# Editing a nanobody against the bacterial UPF0102 protein UV26_C0029G0009

Target sequence: MSTPIKKTGAEGEKIAERYLLSRGYKILKRNWFCYAGELDIVAFKHKLIFVEVKTLSRKVGEDPSVMLTRRKRLKWYHTSNYFLLRHWLLGADWRYDFVGVIKDGEKYLLKHYKNISIP

Starting nanobody, numbered sequentially along the chain: QVQLQESGGGLVQAGGSLRLSCAASGRTSSLFLMGWFRQAPGKEREFVAAVIISSGRTYYADSVKGRFTISRDNAKNTVFLQMNSLKPEDTAVYYCAGRDKTSLGSVGDVANYWGKGTQVTVSS

Predicted structure:
């Protein structure tokens, strides 16, 4: 009758957070929202890092650029700039990272793509 | 360890202009952002304008864009806020604020340093 329930993006975000913590990142905010959009994770390690978390298909290994349309990239850019303005961090160093979480049965595989280009 | 001193506030008629100044002293080399906030009676403190020290790039709240100009003295650690076409809703205490490079791992505080504030009153 029921198949195993596939986990939502919220579970993927928890897995990404644990990964980042284990790698020495400090988590500053989770699921931050404003009128322009949302930020999944805002982290810090030597600089500010905006992290987008996505559950990936079994075709993992493709360039993160195929996961983000130009519209989504611009939205992410505007949302992160509003975060910098709202928290008065304009002029700080920052980067964008992508974390793919792949559900493989009861286990998770994780790929961390650092410093991706956002417009 | 950084001190901020505002000046230039006062009473002005609607449509008029004022120029605020903020002088920074002390260990100012760690500042990367300076700017202005304001607080009207009974309201929360709100962002007005900012300038990035290294690049000179400026940012403004929508409510003041086109009317206010923030600038920086290249020779010293002084920022200015030129306020034109003033309206009664601009009436507030204006605070100079500064952000320190060492605070980048914290988002709990908006600014590291605050001035004492200067009153701007815009009459009908």
């Amino acid at each position: 009758m029921s198949t195993p329930i596939k986990k939502t993006g919220a579970e993927g975000e928890k897995i990404a957070e644990r990964y980042l913590l284990s790698r020495g990142y400090k988590i500053l905010k989770r699921n931050w929202f404003c009128y322009a959009g949302e930020l999944d994770i805002v982290a810090f390690k030597h600089k500010l890092i905006f992290v987008e978390v996505k559950t990936l298909s079994r075709k993992v290994g493709e360039d993160p650029s195929v996961m983000l349309t130009r519209r989504k990239r611009l939205k992410w850019y505007h949302t992160s700039n509003y975060f910098l303005l709202r928290h008065w961090l304009l002029g700080a160093d920052w980067r964008y990272d992508f974390v793919g979480v792949i559900k493989d049965g009861e286990k998770y595989l994780l790929k961390h793509y650092k410093n991706i280009s956002i417009p | 360890q950084v001190q901020l001193q505002e000046s230039g506030g006062g009473l002005v008629q609607a449509g008029g202009s004022l120029r605020l100044s903020c002088a920074a002293s002390g260990r100012t080399s760690s500042l990367f952002l300076m700017g202005w906030f304001r607080q009207a009676p009974g309201k929360e403190r709100e962002f007005v304008a900012a300038v990035i020290i290294s690049s000179g790039r400026t940012y403004y709240a929508d409510s003041v864009k086109g009317r206010f100009t923030i600038s920086r003295d290249n020779a010293k650690n002084t920022v200015f806020l030129q306020m034109n076409s003033l309206k009664p809703e601009d009436t507030a205490v204006y605070y100079c604020a500064g952000r320190d490079k060492t605070s980048l791992g914290s988002v709990g505080d908006v600014a590291n340093y605050w001035g004492k504030g200067t009153q701007v009153t815009v009459s009908s």

All structures and outcomes here were computed from predicted models of the interface, not measured.

## Trial 1: Met52, Phe105 and Gly110

Methionine in place of Ile52, phenylalanine in place of Gly105 and glycine in place of Val110 were together predicted to weaken binding. In the starting nanobody, Ile52 in CDR2 lay against target Leu90 and Gly91. In CDR3, the Gly105 backbone hydrogen-bonded to target Lys26, and Val110 touched target Trp88. The variant could not be placed reliably, so the cause remained unclear.

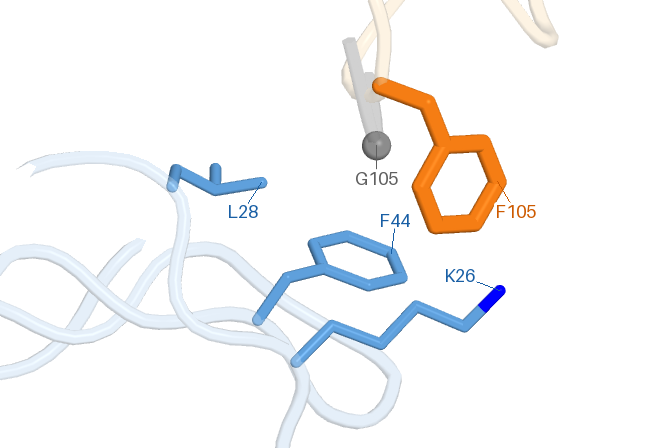
Phenylalanine in place of Gly105, with the old residue gray, the new one orange, and target Lys26, Leu28 and Phe44 blue. These views use one predicted model apiece and draw its polar contacts as dashes; the text counts only contacts that most of the models share.

## Trial 2: Tyr97, Tyr104 and Ser107

Tyrosine in place of both Ala97 and Leu104, with serine in place of Val107, was expected to reduce affinity. These CDR3 residues had met the target at Trp88 (Ala97), Phe44 and Ala92 (Leu104), and Leu28, Lys29, Phe83 and His87 (Val107). No dependable pose emerged. The tyrosines may have been too bulky, or serine too small and polar for a largely hydrophobic patch.

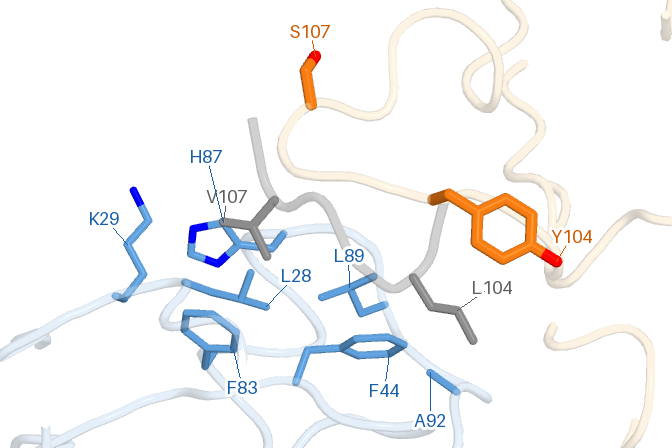
Ser107 and Tyr104 laid onto the earlier pose, near target Leu28, Phe44, Phe83 and His87.

## Trial 3: Leu107

Leucine in place of Val107 was predicted to strengthen binding, and this variant became the running best. Leucine kept the contacts with target Leu28, Phe83 and His87, though not Lys29. The nanobody also lost Gly105's hydrogen bond and Val110's packing on target Trp88. Those losses do not explain a gain, but the longer side chain may have fitted the hydrophobic patch more snugly.

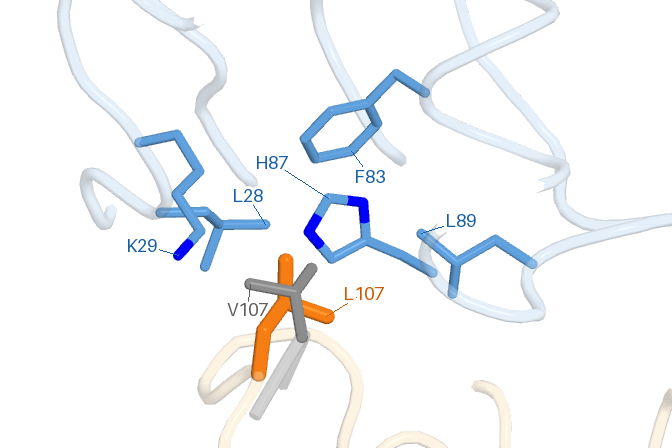
Leucine in place of Val107, beside target Leu28, Lys29, Phe83 and His87.

## Trial 4: Ser102 and Ile104

Serine in place of Thr102 and isoleucine in place of Leu104 were expected to enhance affinity, and both were carried forward. In the running best, Leu104 had rested only on target Phe44. Isoleucine also reached target Leu48, Leu89 and Ala92, and the bond from Gly105 to target Lys26 returned. Position 102 in CDR3 made no lasting contact either way. Isoleucine's different branching was a plausible source of the gain, although it was not tested alone.

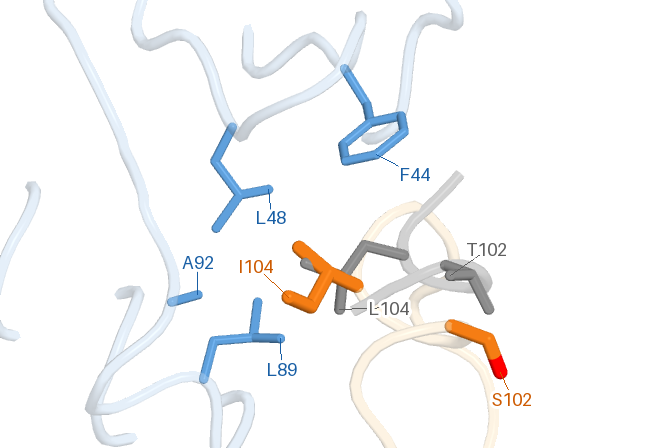
Ile104 and Ser102, with target Phe44, Leu48, Leu89 and Ala92.

## Trial 5: Tyr32, Leu53 and Asp110

Predicted binding weakened sharply with tyrosine in place of Phe32, leucine in place of Ile53 and aspartate in place of Val110. Phe32 in CDR1 had covered the target loop from Leu89 to Ala92, whereas tyrosine offered only a hydrogen bond to the Leu90 backbone. The nanobody's Phe47 gained target Leu90, but Ile52 lost it, and Arg99 lost target Leu89. Positions 53 and 110 had little contact before or after, suggesting that the new hydrogen bond was a poor trade for broad nonpolar packing.

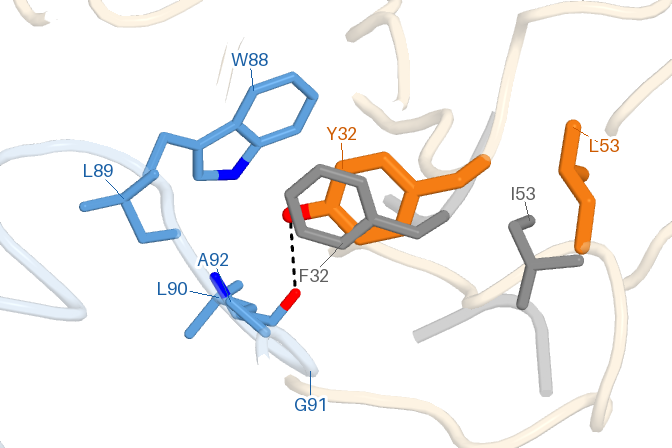
Tyr32 and Leu53, with the target loop from Trp88 to Ala92.

## Trial 6: Val52

Valine in place of Ile52 left predicted affinity essentially unchanged, and the running best stood. The shorter side chain held on to target Gly91 but let go of Leu90, while the nanobody's Arg99 lost target Leu89. Apparently this position could spare a carbon while staying branched and hydrophobic.

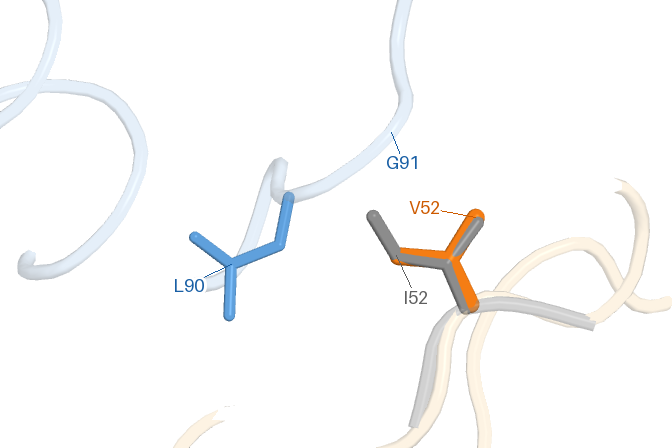
Valine in place of Ile52, next to target Leu90 and Gly91.

## Trial 7: Gln52 and Leu104

Glutamine in place of Ile52, paired with leucine in place of Ile104, was predicted to weaken binding. Glutamine hydrogen-bonded to the backbone of target Gly91 but gave up Leu90, which the nanobody's Phe47 picked up. Arg99 again lost target Leu89. Leucine only grazed target Phe44, Leu48 and Leu89, where isoleucine had sat firmly. That agreed with trial 4, though glutamine could have shared the cost.

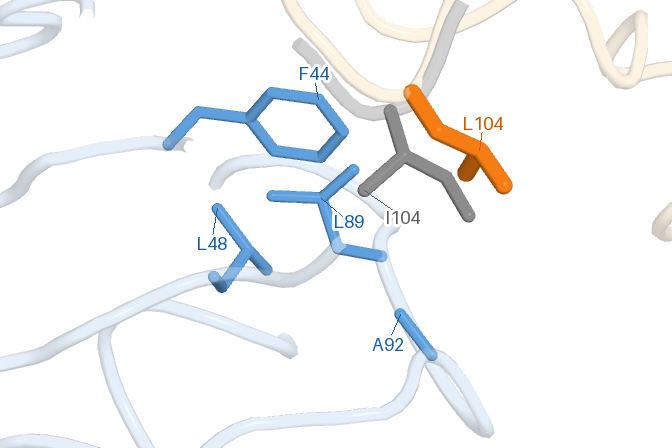
Leucine in place of Ile104, near target Phe44, Leu48, Leu89 and Ala92.

## Trial 8: Ile33 and Val52

Expected affinity fell with isoleucine in place of Leu33 and valine in place of Ile52. Position 33 in CDR1 still touched target Trp88 and Leu90, and position 52 still touched Leu90 and Gly91, so the contacts offered no explanation. Because valine alone had made little difference, suspicion fell on Ile33 or the pairing. Branching close to the backbone may have suited this site less well.

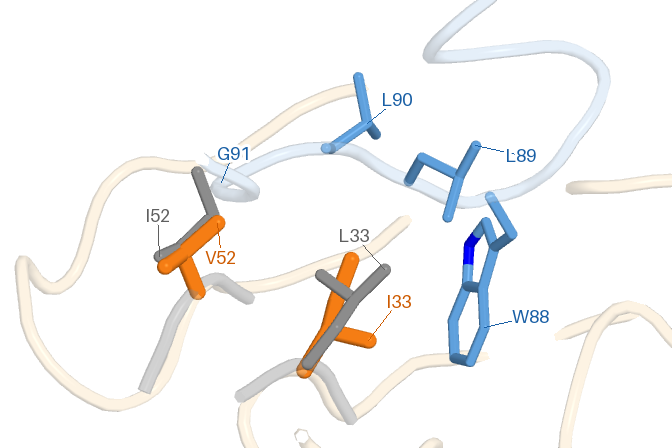
Ile33 and Val52, with target Trp88, Leu90 and Gly91.

## Trial 9: Leu105, Phe107 and Ile110

Leucine in place of Gly105, phenylalanine in place of Leu107 and isoleucine in place of Val110 were predicted to weaken binding greatly. Gly105 had bonded to target Lys26, Leu107 had occupied the patch around target Phe83, and Val110 had been peripheral. The new pose was too uncertain to interpret. Enlarging three residues may have crowded CDR3, and glycine may have allowed a backbone shape that leucine could not adopt.

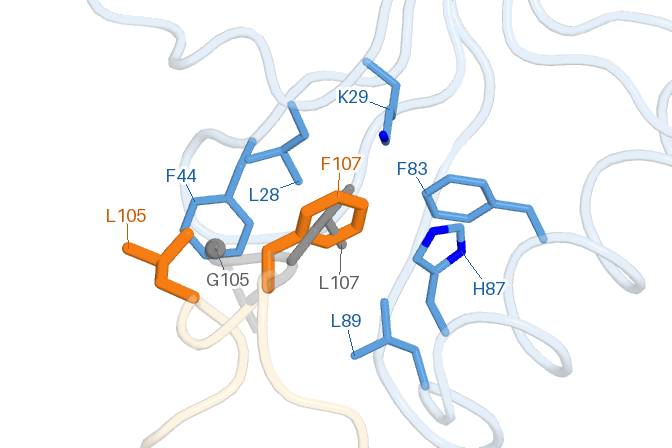
Phe107 and Leu105, with target Leu28, Lys29, Phe44, Phe83 and His87.

## Trial 10: Trp52, His59 and Ser105

A large drop in affinity was expected from tryptophan in place of Ile52, histidine in place of Tyr59 and serine in place of Gly105. Ile52 and Tyr59, both in CDR2, had shared target Leu90, while Gly105 had bonded to target Lys26. Modelling gave no trustworthy arrangement for the variant. As in trials 1 and 9, this followed replacement of Gly105, though always alongside other edits.

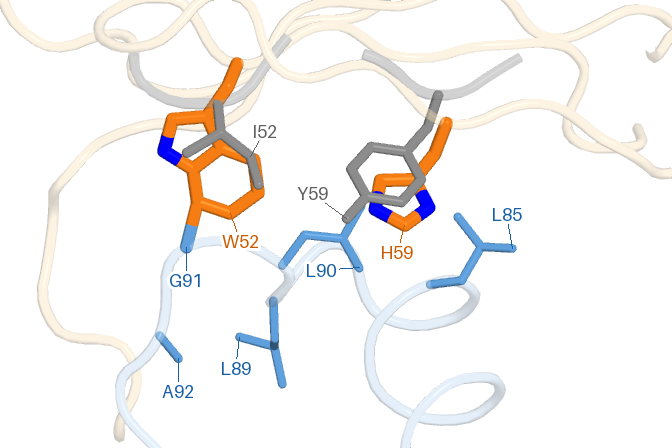
Trp52 and His59, near target Leu85, Leu90 and Gly91.

## Trial 11: Asn106, Asp110 and Ile112

Asparagine in place of Ser106, aspartate in place of Val110 and isoleucine in place of Asn112 were predicted to strengthen binding. All three CDR3 edits entered the running best. Ile112 packed against target Trp88, which Asn112 had not steadily touched, while neighbouring Ala111 lost that contact. The nanobody's Leu33 gained target Leu89, and positions 106 and 110 went from faint contact to none that persisted.

A hydrophobic side chain against the tryptophan ring was a reasonable, though untested, explanation. Aspartate's presence here also suggested that it had not been the main problem in trial 5.

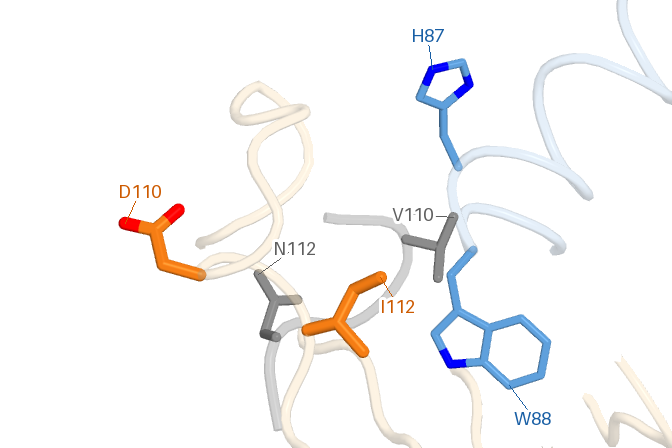
Asp110 and Ile112 near target His87 and Trp88, with the old binder laid onto the new pose.

## Trial 12: Asp59 and Phe107

Aspartate in place of Tyr59 and phenylalanine in place of Leu107 were expected to reduce affinity substantially. Tyrosine had leaned on target Leu90, but the short, charged aspartate only brushed Leu85 and Leu90. Phenylalanine kept leucine's partners, which again included target Lys29, and added Leu89. Meanwhile, the nanobody's Leu33 lost target Leu89 and its Phe47 lost target Leu85. Either a charge near the leucines or a ring that shifted the fit could have been responsible.

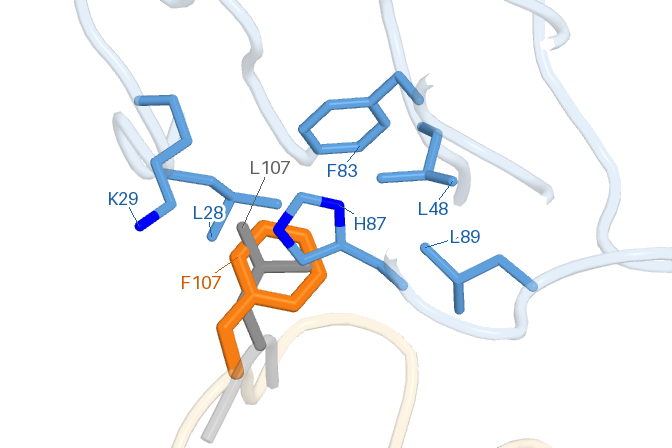
Phenylalanine in place of Leu107, among target Leu28, Lys29, Phe83, His87 and Leu89.

## Trial 13: Glu50, Thr52 and Lys98

Binding was predicted to weaken with glutamate in place of Ala50, threonine in place of Ile52 and lysine in place of Gly98. Glutamate in CDR2 kept alanine's contact with target Trp88 and added a hydrogen bond to it. However, threonine lost target Leu90 and scarcely reached Gly91, and the nanobody's Phe32 and Leu33 lost part of their hold on the target's loop leucines. Position 98 in CDR3 remained marginal. Once more, a new hydrogen bond seemed not to repay lost packing.

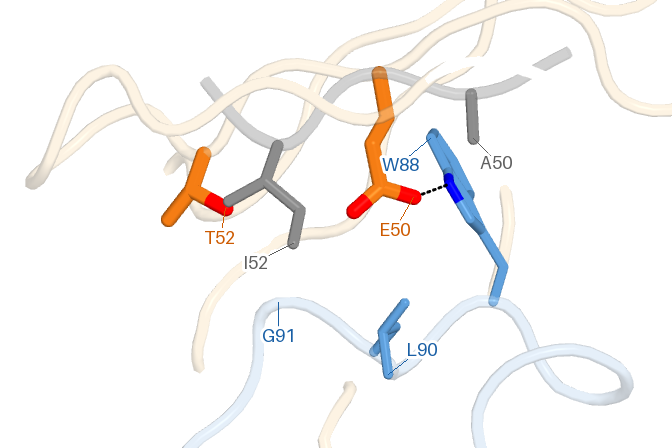
Glu50 and Thr52, with target Trp88, Leu90 and Gly91.

## Trial 14: Leu32, Ser98 and Phe112

Leucine in place of Phe32, serine in place of Gly98 and phenylalanine in place of Ile112 lowered the expected affinity. Leu32 kept only target Gly91 and Ala92. The nanobody's Leu33 also slipped off target Leu89 and Leu90, and Ile104 off target Leu48. Positions 98 and 112 met target Trp88 much as before, which suggested that the smaller residue at 32 had loosened the grip.

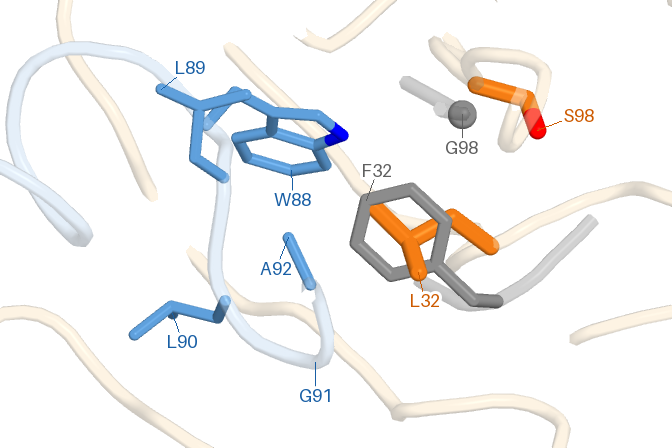
Leu32 and Ser98, with the target loop from Trp88 to Ala92.

## Trial 15: Arg52, Val104 and Val107

Arginine in place of Ile52, with valine in place of both Ile104 and Leu107, was predicted to weaken binding markedly. Arginine traded target Leu90 for a hydrogen bond to the Gly91 backbone. Val104 lost target Ala92, while Val107 kept its partners but undid the gain of trial 3's edit. The nanobody's Phe47 gained target Leu90, yet Phe32 and Leu33 lost leucine contacts. Thinner hydrophobic coverage at several sites may have added up.

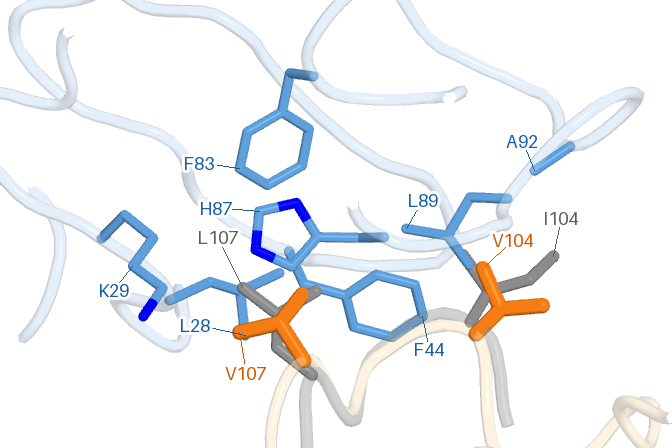
Val107 and Val104, with target Leu28, Phe44, Phe83, His87 and Ala92.

## Trial 16: Trp33 and Phe97

Tryptophan in place of Leu33 and phenylalanine in place of Ala97 were expected to reduce affinity severely. Both original residues had touched target Trp88, and Leu33 had also met Leu89 and Leu90. No convincing pose was found. The two large rings may have filled the space that the target's tryptophan needed.

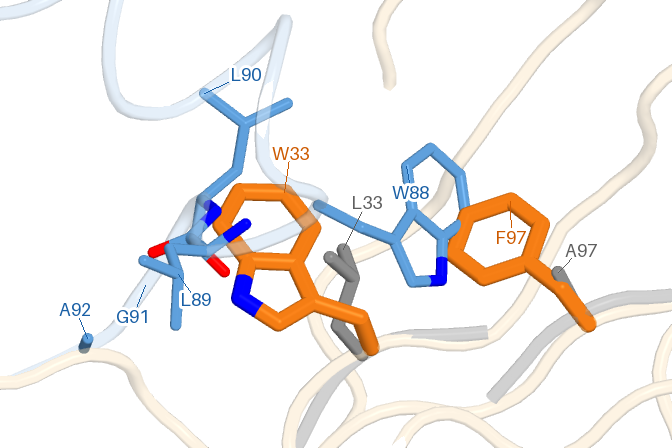
Trp33 and Phe97 laid onto the earlier pose, beside target Trp88, Leu89 and Leu90.

## Trial 17: Glu35 and Arg98

Glutamate in place of Gly35 and arginine in place of Gly98 were predicted to weaken binding greatly. These glycines, in CDR1 and CDR3, had lain just within reach of target Trp88. The variant's position on the target was unresolved, but long, charged side chains could have obstructed the tryptophan's hydrophobic surroundings.

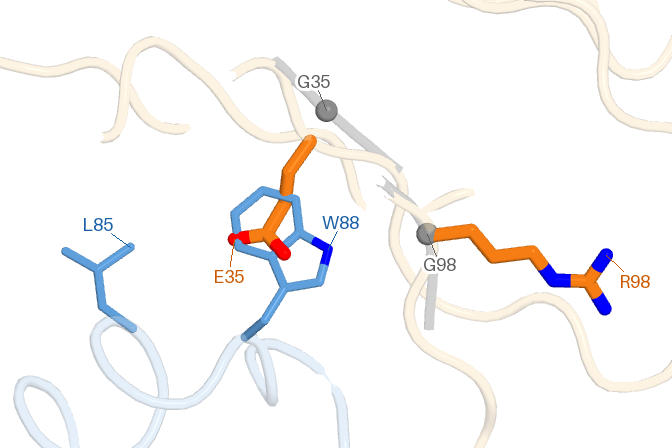
Glu35 and Arg98 laid onto the earlier pose, near target Leu85 and Trp88.

## The final design

The overall best came from trial 11 and carried Ser102, Ile104, Asn106, Leu107, Asp110 and Ile112, all in CDR3. It was predicted to bind far more strongly than the starting nanobody, with moderate confidence in the modelled interface.

Final sequence: QVQLQESGGGLVQAGGSLRLSCAASGRTSSLFLMGWFRQAPGKEREFVAAVIISSGRTYYADSVKGRFTISRDNAKNTVFLQMNSLKPEDTAVYYCAGRDKSSIGNLGDDAIYWGKGTQVTVSS

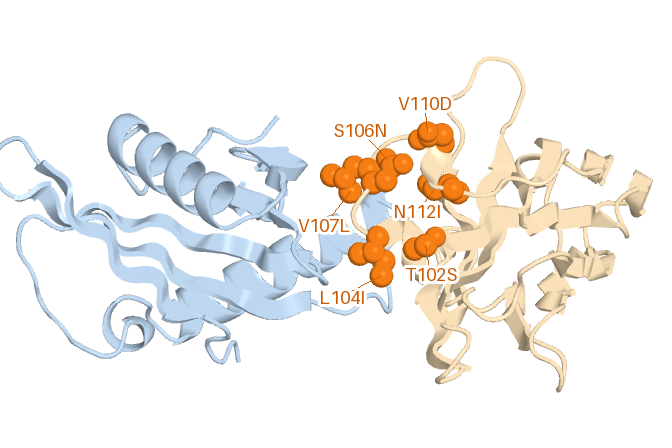
The final complex, with the target pale blue, the binder pale orange, and side chains that differ from the start as orange spheres.

## What this target wants from a binder

The predictions favored a close hydrophobic fit around the target loop from Trp88 to Ala92. The nanobody surrounded Trp88 with Leu33, Ala50, Ala97, Arg99, Ile112 and the framework residues Phe37 and Phe47, while Arg99 also hydrogen-bonded to the target backbone at His87 and Trp88. Small residues at binder positions 35, 50, 97 and 98 appeared to leave room for the ring. Along the rest of the loop, the models favored the binder's Phe32, Leu33 and Tyr59, with isoleucine or valine at 52.

In CDR3, they favored isoleucine at 104 against the target's strand residues Phe44 and Leu48, glycine at 105 for the backbone bond to target Lys26, and leucine at 107 against target Leu28, Lys29, Phe83 and His87. Polar residues were tolerated at 102, 106 and 110, which made no lasting contact.

The predictions argued against adding bulk or charge in the space around target Trp88, replacing the binder's Gly105, and exchanging hydrophobic packing for a hydrogen bond. Most of these lessons came from combined edits, and only leucine's predicted advantage over valine at 107 was an improvement isolated on its own.